Interviewer: How does a small helical protein grip a surface where charged groups, which water solvates well, lie among aromatic rings that prefer to be covered? That is the problem posed by this site on a START-like domain-containing protein from Flavobacteriales.

The target is: MAKTKVHFEYPMHCQSEILYEYLASAEGLAEWFAEEVVEKGDDFYFSWNGGEPEKATMIRYKPESFVRYRWEVDEGTKNFFEMTIVIDEITNDLSLNITDFADEGDEEEVKQYWDNLIENLQIKLGAA

The starting minibinder, of 76 residues, is: SQAERDRATFEYLAGKIEELLEEYEGLGGFSSAYARRNLQVLLRRAKAAAVKVGTPEAAARHQRYRERLQLLLALQ

Modelled complex:
């Protein structure tokens, strides 16, 4: 079943180097993305209380710019999720662009997931 | 006041959690991995919010949500 690429854009009020650390390190991801994160090379293991660990691999990255991950269940496919930092050259406003892949009929659930995650990230970065 | 903002945050999260728990309990499980992850993230956020509220009532509500999530996870 082919998945549909989805895109979301979120305003961020932080510096790009700080944001990148929250996207690309186990310590940073554990602040907002999952309850526990273990990093082994390019493999990231995400856990939540009451669930089994879920693995994603960081398959592409550019420091302070973007990271792309692939869930283990998507290995062998072209599906991924990607987080890209965009800075407006005129206003210096920073945004976080999300690319993900959704099964037909799941697009709203995927959006709710990212809306919730990024809301949490925004709070953590504002509290820091 | 900060106490009022902390309570408002907890109630906002609790409302979202209650709605989703009712939906997935009615369906007999999660509709997708994204639905499950979303609820897991909300639960973690609600735990932090309940700590800031700092009352036994908020802590007990969060614990009941956690128990309901665990039952849903067991259906997988």
């Amino acid at each position: 079943m082919a998945k549909t690429k989805v895109h979301f854009e979120y305003p961020m009020h932080c510096q790009s180097e700080i944001l990148y650390e929250y996207l690309a390190s186990a310590e940073g991801l554990a602040e907002w993305f999952a309850e526990e994160v273990v990093e082994k090379g390019d493999d990231f293991y995400f856990s939540w209380n009451g669930g089994e660990p879920e693995k994603a691999t960081m398959i592409r990255y550019k420091p302070e710019s973007f990271v792309r991950y692939r869930w283990e269940v998507d290995e062998g496919t072209k599906n991924f999720f990607e987080m890209t930092i965009v800075i407006d050259e005129i206003t210096n406003d920073l945004s976080l662009n999300i690319t993900d892949f959704a099964d037909e009929g799941d697009e709203e659930e995927v959006k709710q997931y990212w809306d919730n995650l990024i809301e949490n990230l925004q709070i953590k970065l504002g509290a820091a | 006041s900060q106490a009022e903002r902390d309570r408002a945050t907890f109630e906002y999260l609790a409302g979202k959690i209650e709605e989703l728990l009712e939906e997935y309990e009615g369906l007999g499980g999660f509709s997708s991995a994204y639905a499950r992850r979303n609820l897991q993230v909300l639960l973690r956020r609600a735990k932090a919010a309940a700590v800031k509220v700092g009352t036994p009532e908020a802590a007990a509500r969060h614990q009941r949500y956690r128990e309901r999530l665990q039952l849903l996870l067991a259906l997988q």

Designer: It has to repay each polar group for the water it displaces. Every structure and binding effect we discuss is computed, not measured. Each step mutates the template, meaning the best binder so far, and is judged against it.

Interviewer: Explain what E23→K together with Y34→H does to binding.

Designer: The pair greatly enhances predicted binding and becomes the template. In helix 1, E23 has no lasting partner, whereas K23 forms a salt bridge with target E109. In helix 2, H34 keeps the tyrosine's hydrogen bond to target D100 and its contact with target V110 and Y113, though the smaller ring no longer rests against D100. Reversing a charge near an acid plausibly helps, but neither mutation can take the credit alone.

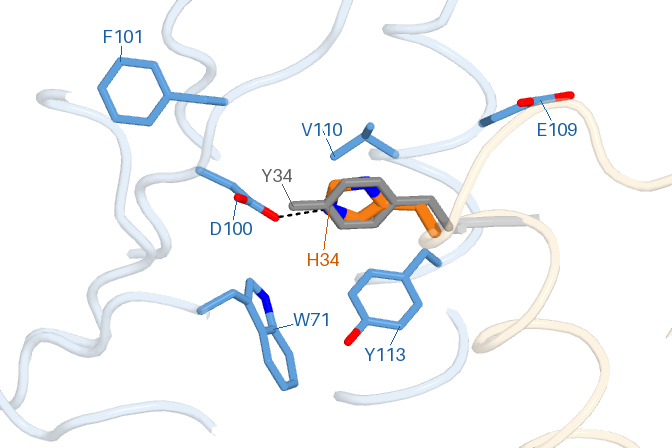
Binder Y34→H, with the old side chain gray, the new one orange, and target residues including D100, V110 and Y113 blue. Each close-up shows one of several predicted models, with close polar atoms joined by dashes; the text goes by what most predictions agree on, which may be fewer bonds.

Interviewer: Would the S32→K variant bind less well than the template?

Designer: Yes, far less well in the prediction, so the serine stays. S32 sits in a loop and only grazes target D106 and E109. A lysine looks attractive beside those acids, yet the binder can no longer be placed reliably. Perhaps the loop has no room for a long side chain.

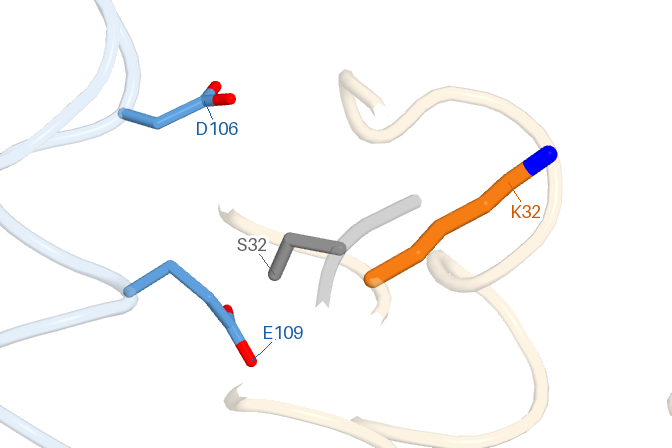
Binder S32→K with target D106 and E109.

Interviewer: Can you tell me how binding shifts, if at all, with A48→E?

Designer: Predicted binding shifts sharply upward, and E48 joins the template. The alanine in helix 2 makes no consistent contact, while glutamate reaches target K124 and forms a salt bridge. Binder R44 now also lies near that lysine, an unfavorable pairing of like charges, but the new bridge appears to outweigh it.

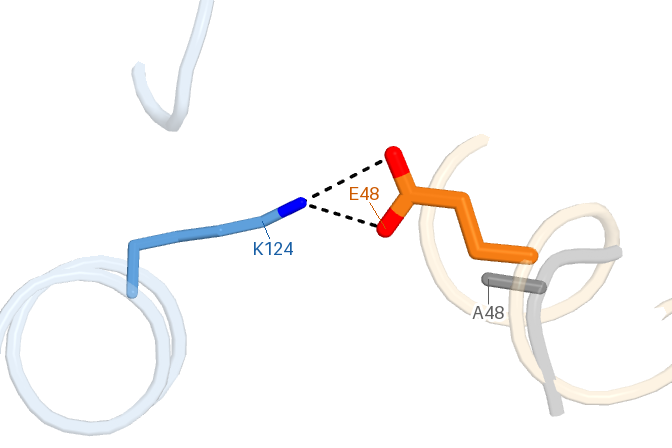
Binder A48→E with target K124.

Interviewer: What do R45→M and E48→R do to binding?

Designer: They severely impair modelled binding, and the template stands. R45, in helix 2, hydrogen-bonds to the backbone and side chain of target N116, lies against target E119 and N120, and forms a salt bridge with E119. Methionine cannot reproduce that polar network, and R48 would offer target K124 a positive charge in place of an acid. No dependable bound structure emerges, so both explanations are inferences.

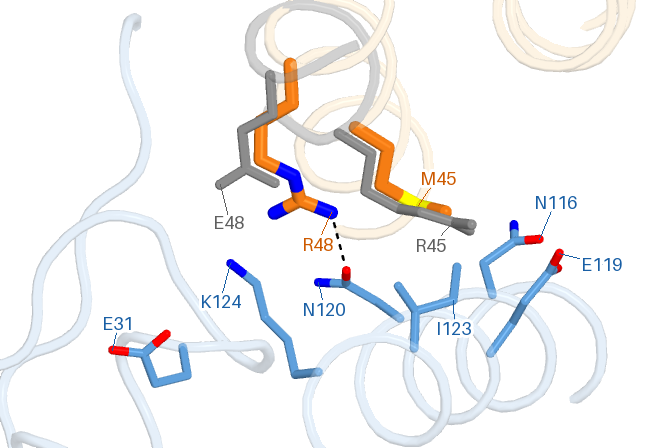
Binder R45→M and E48→R with target N116, E119, N120 and K124.

Interviewer: Would a variant with Y12→H and R45→Q bind less well than the template?

Designer: Yes, it is predicted to bind much less well, and neither mutation is kept. Y12 in helix 1 touches and hydrogen-bonds to target E119, while H12 finds no regular partner. Q45 retains only contact with target N120, and binder N38 loses its backbone hydrogen bond with target N116. Binder K16 picks up target N116 and E119, apparently without making up the loss.

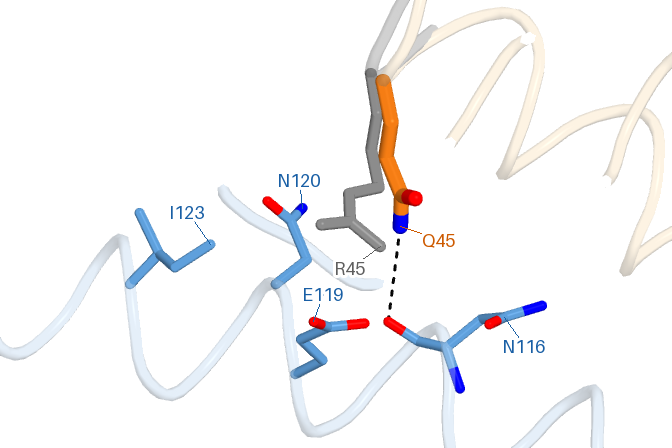
Binder R45→Q with target N116, E119, N120 and I123.

Interviewer: How does binding shift, if at all, with R66→H?

Designer: It shows no real shift in the prediction, so R66 remains. This helix 3 arginine just brushes target N49, and histidine settles more closely against it. That contact seems to be worth little.

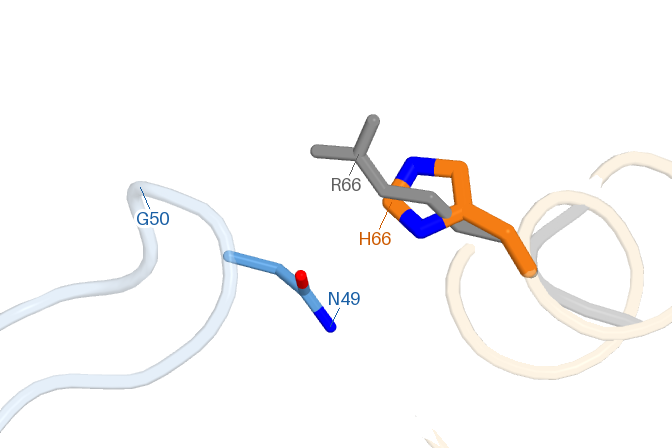
Binder R66→H with target N49 and G50.

Interviewer: Explain what Y24→N with R45→T does to binding.

Designer: The pair greatly weakens predicted binding and is dropped. Y24 in helix 1 hydrogen-bonds to target E109. The shorter asparagine does not, and binder S31 loses its bond to that acid too. T45 touches and hydrogen-bonds to target N120 but gives up target N116 and E119, which binder K16 again takes over. The backbone bond between binder N38 and target N116 also goes. With separate patches disturbed, the blame cannot be divided.

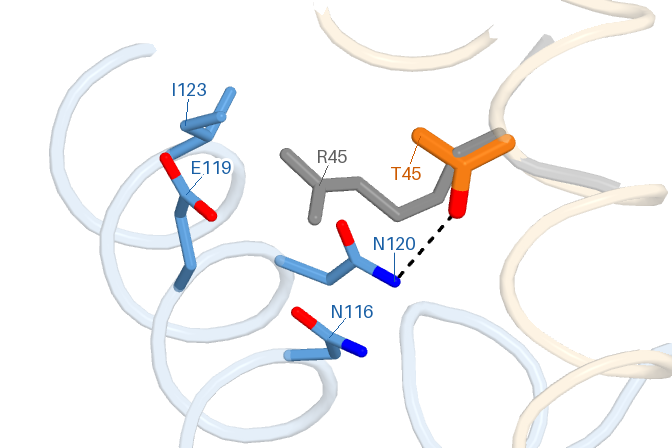
Binder R45→T with target N116, E119, N120 and I123.

Interviewer: Would H34→M with R37→Y bind less well than the template?

Designer: Yes, computed binding is far poorer, so the template is unchanged. R37 in helix 2 suits a mixed surface: it lies against target W48, W71 and Y113 while its charge pairs with target E54. Tyrosine lacks that charge, and methionine is a poor substitute for H34 as a hydrogen-bond partner of target D100. Either loss could matter, but the variant's placement is too uncertain to show new contacts.

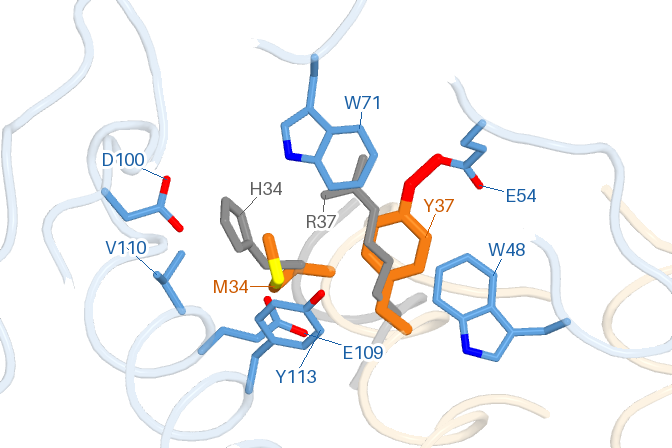
Binder H34→M and R37→Y with target W48, E54, W71, D100 and Y113.

Interviewer: Could you tell me whether binding shifts with R45→L alone?

Designer: It shifts steeply downward in the prediction, and R45 stays. Here the arginine's role is isolated, and without it no convincing complex forms. Leucine offers hydrocarbon surface but no charge or side-chain hydrogen bonds, which suggests that the polar links to target N116 and E119 are what this position needs.

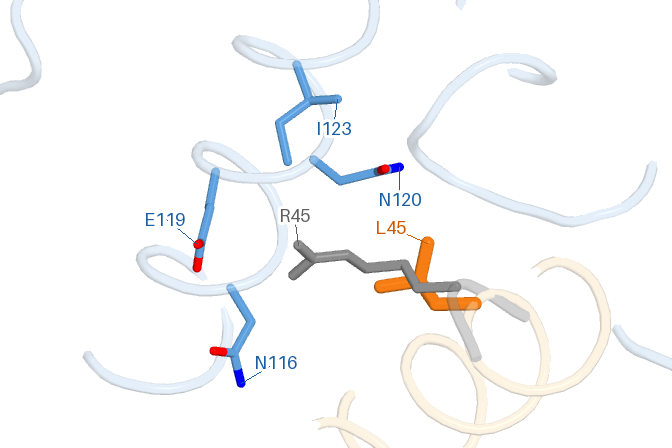
Binder R45→L with target N116, E119, N120 and I123.

Interviewer: What does Q70→N do to binding?

Designer: It leaves predicted binding about the same and is not adopted. Q70 in helix 3 skims target N49 and G50, and the shorter amide loses that touch. Elsewhere, binder S32 gains a hydrogen bond to target E109, with no evident net benefit.

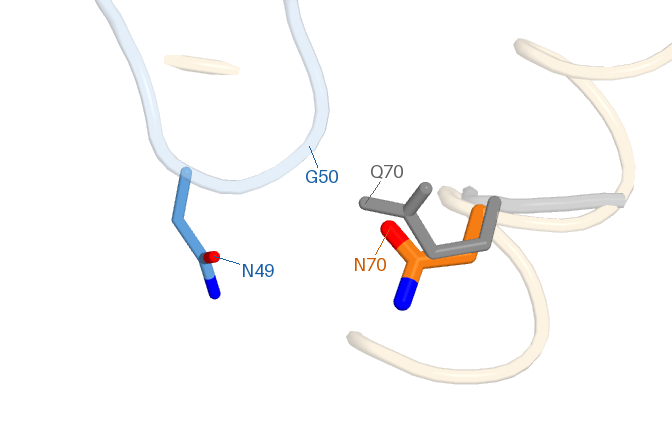
Binder Q70→N with target N49 and G50.

Interviewer: Would Q70→Y bind less well than the template?

Designer: No, it is expected to bind about as well, and Q70 is retained. Tyrosine leans on target N49 and hydrogen-bonds to its backbone. Since neither less contact nor more changes much, position 70 is probably peripheral.

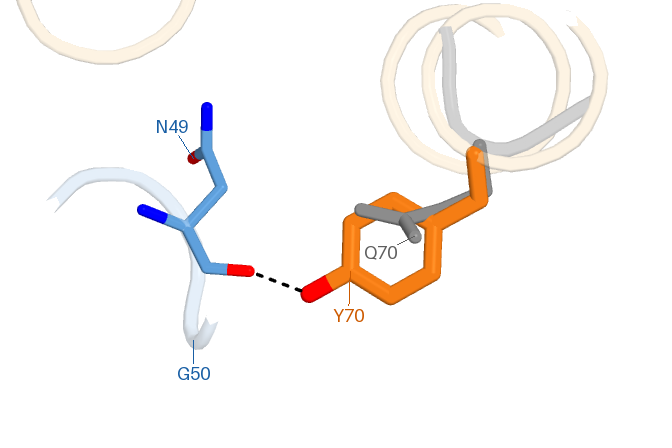
Binder Q70→Y with target N49 and G50.

Interviewer: Which way, if any, does binding shift with S32→R?

Designer: Far downward, by prediction, so the template keeps S32. Serine's light contact with target D106 and E109 gives way to a complex with no trustworthy arrangement. Arginine and lysine fare alike, suggesting that small size or loop shape matters more here than complementary charge.

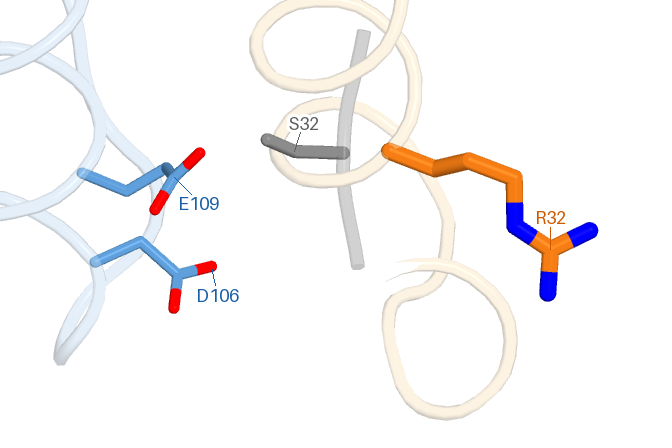
Binder S32→R with target D106 and E109.

Interviewer: Explain what Q40→L and V41→L do to binding.

Designer: They impair modelled binding and are set aside. Both are in helix 2. L40 rests on target W48 as glutamine does, while L41 extends valine's contact with target L117 to target N116 and N120. However, target N116 loses a hydrogen bond with binder R45 and the backbone bond with binder N38, though it gains one with binder K16. The extra bulk may be crowding that polar network.

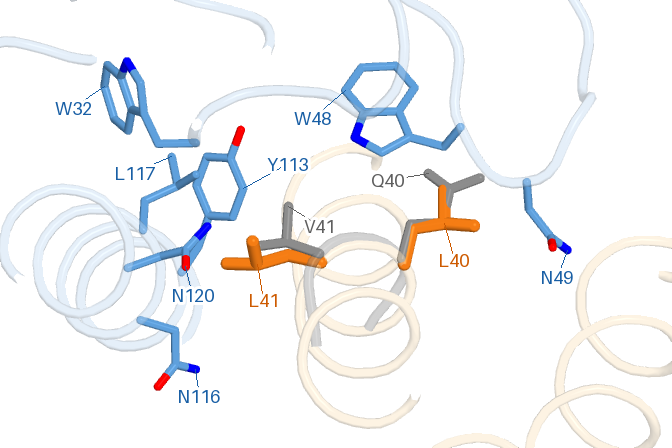
Binder Q40→L and V41→L with target W48, N116, L117 and N120.

Interviewer: Would the R44→W variant bind less well than the template?

Designer: No, it is predicted to bind better, and it becomes the template. R44 in helix 2 hydrogen-bonds to the backbone of target A30 and A34 and touches target E35, but sits near the positive target K124. Tryptophan trades those bonds for broad contact with target E31, W32, A34, E35 and W48. Binder Q40 gains a backbone hydrogen bond with target N49, and binder V41 replaces binder R37 against target W48. Both wider coverage and relief of repulsion may contribute.

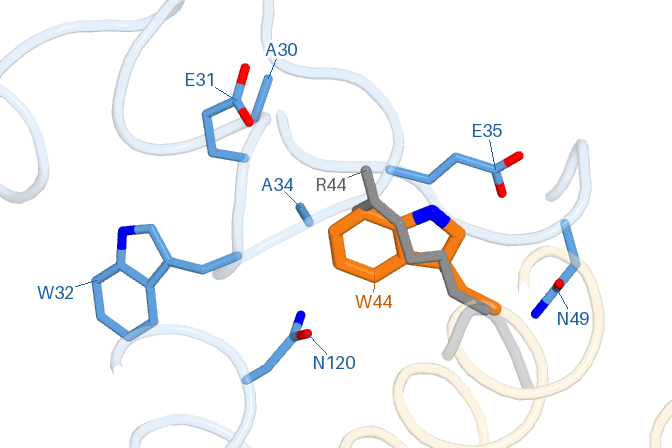
Binder R44→W with target A30, E31, W32, A34 and E35.

Interviewer: Can you say how binding shifts, if at all, with R37→D and W44→Y?

Designer: Predicted binding falls a long way, and neither is carried forward. The binder adopts a different pose. D37 touches and hydrogen-bonds to target Y61, abandoning the arginine's partners, target E54, W71 and Y113, while Y44 holds none of the tryptophan's contacts. An acid facing target E54 could disfavor the original pose, though the smaller ring may share the blame.

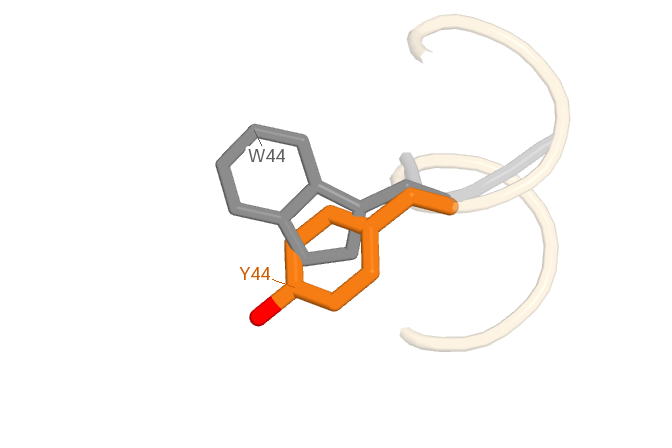
Binder W44→Y, with the old binder laid onto the variant's pose and no target residue near enough to draw.

Interviewer: What do R45→Q and E48→P do to binding?

Designer: They weaken predicted binding, so the template holds. Q45 again keeps only target N120, and P48 loses the salt bridge to target K124. Proline may also distort helix 2. Binder N38 loses its backbone bond with target N116, and binder W44 slips off target E31. A new salt bridge from binder K16 to target E119 seems insufficient to compensate.

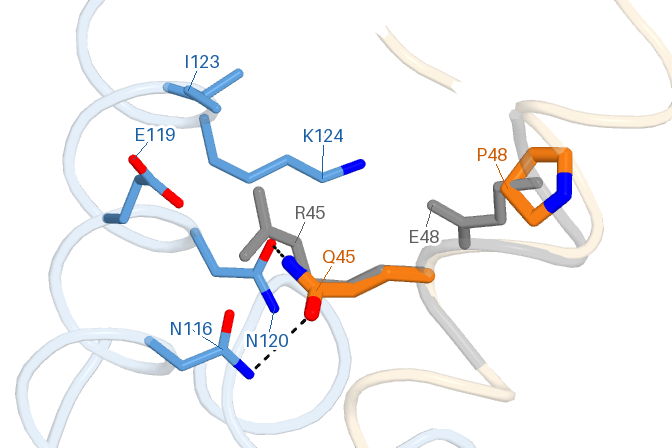
Binder R45→Q and E48→P with target N116, E119, N120 and K124.

Interviewer: Which design ranks best overall?

Designer: The one carrying E23→K, Y34→H, A48→E and R44→W. It is predicted to bind far better than the start, with a confidently modelled interface.

Its sequence is: SQAERDRATFEYLAGKIEELLEKYEGLGGFSSAHARRNLQVLLWRAKEAAVKVGTPEAAARHQRYRERLQLLLALQ

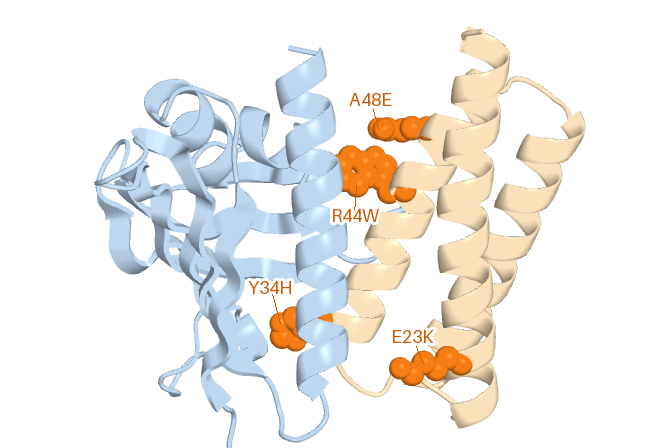
The whole final complex, with the target pale blue, the binder pale orange, and side chains that differ from the start as orange spheres.

Interviewer: So what does this target want from a binder?

Designer: The predictions favor an interface carried by helix 2, with charges matched locally: arginine at binder position 45 for target N116 and E119, glutamate at 48 for target K124, and probably arginine at 37 for target E54 and the nearby rings. At binder position 44, they prefer tryptophan's broad face to arginine.

Paired mutations give less certain support for a hydrogen-bonding ring at binder position 34, a compact valine at 41, and, in helix 1, lysine at 23 and tyrosines at 12 and 24 to meet target E109 and E119. Binder positions 66 and 70 appear to matter little.

The predictions argue against long positive side chains at binder position 32, against facing a target charge with a like one, and against added hydrophobic bulk that costs the hydrogen bonds around target N116.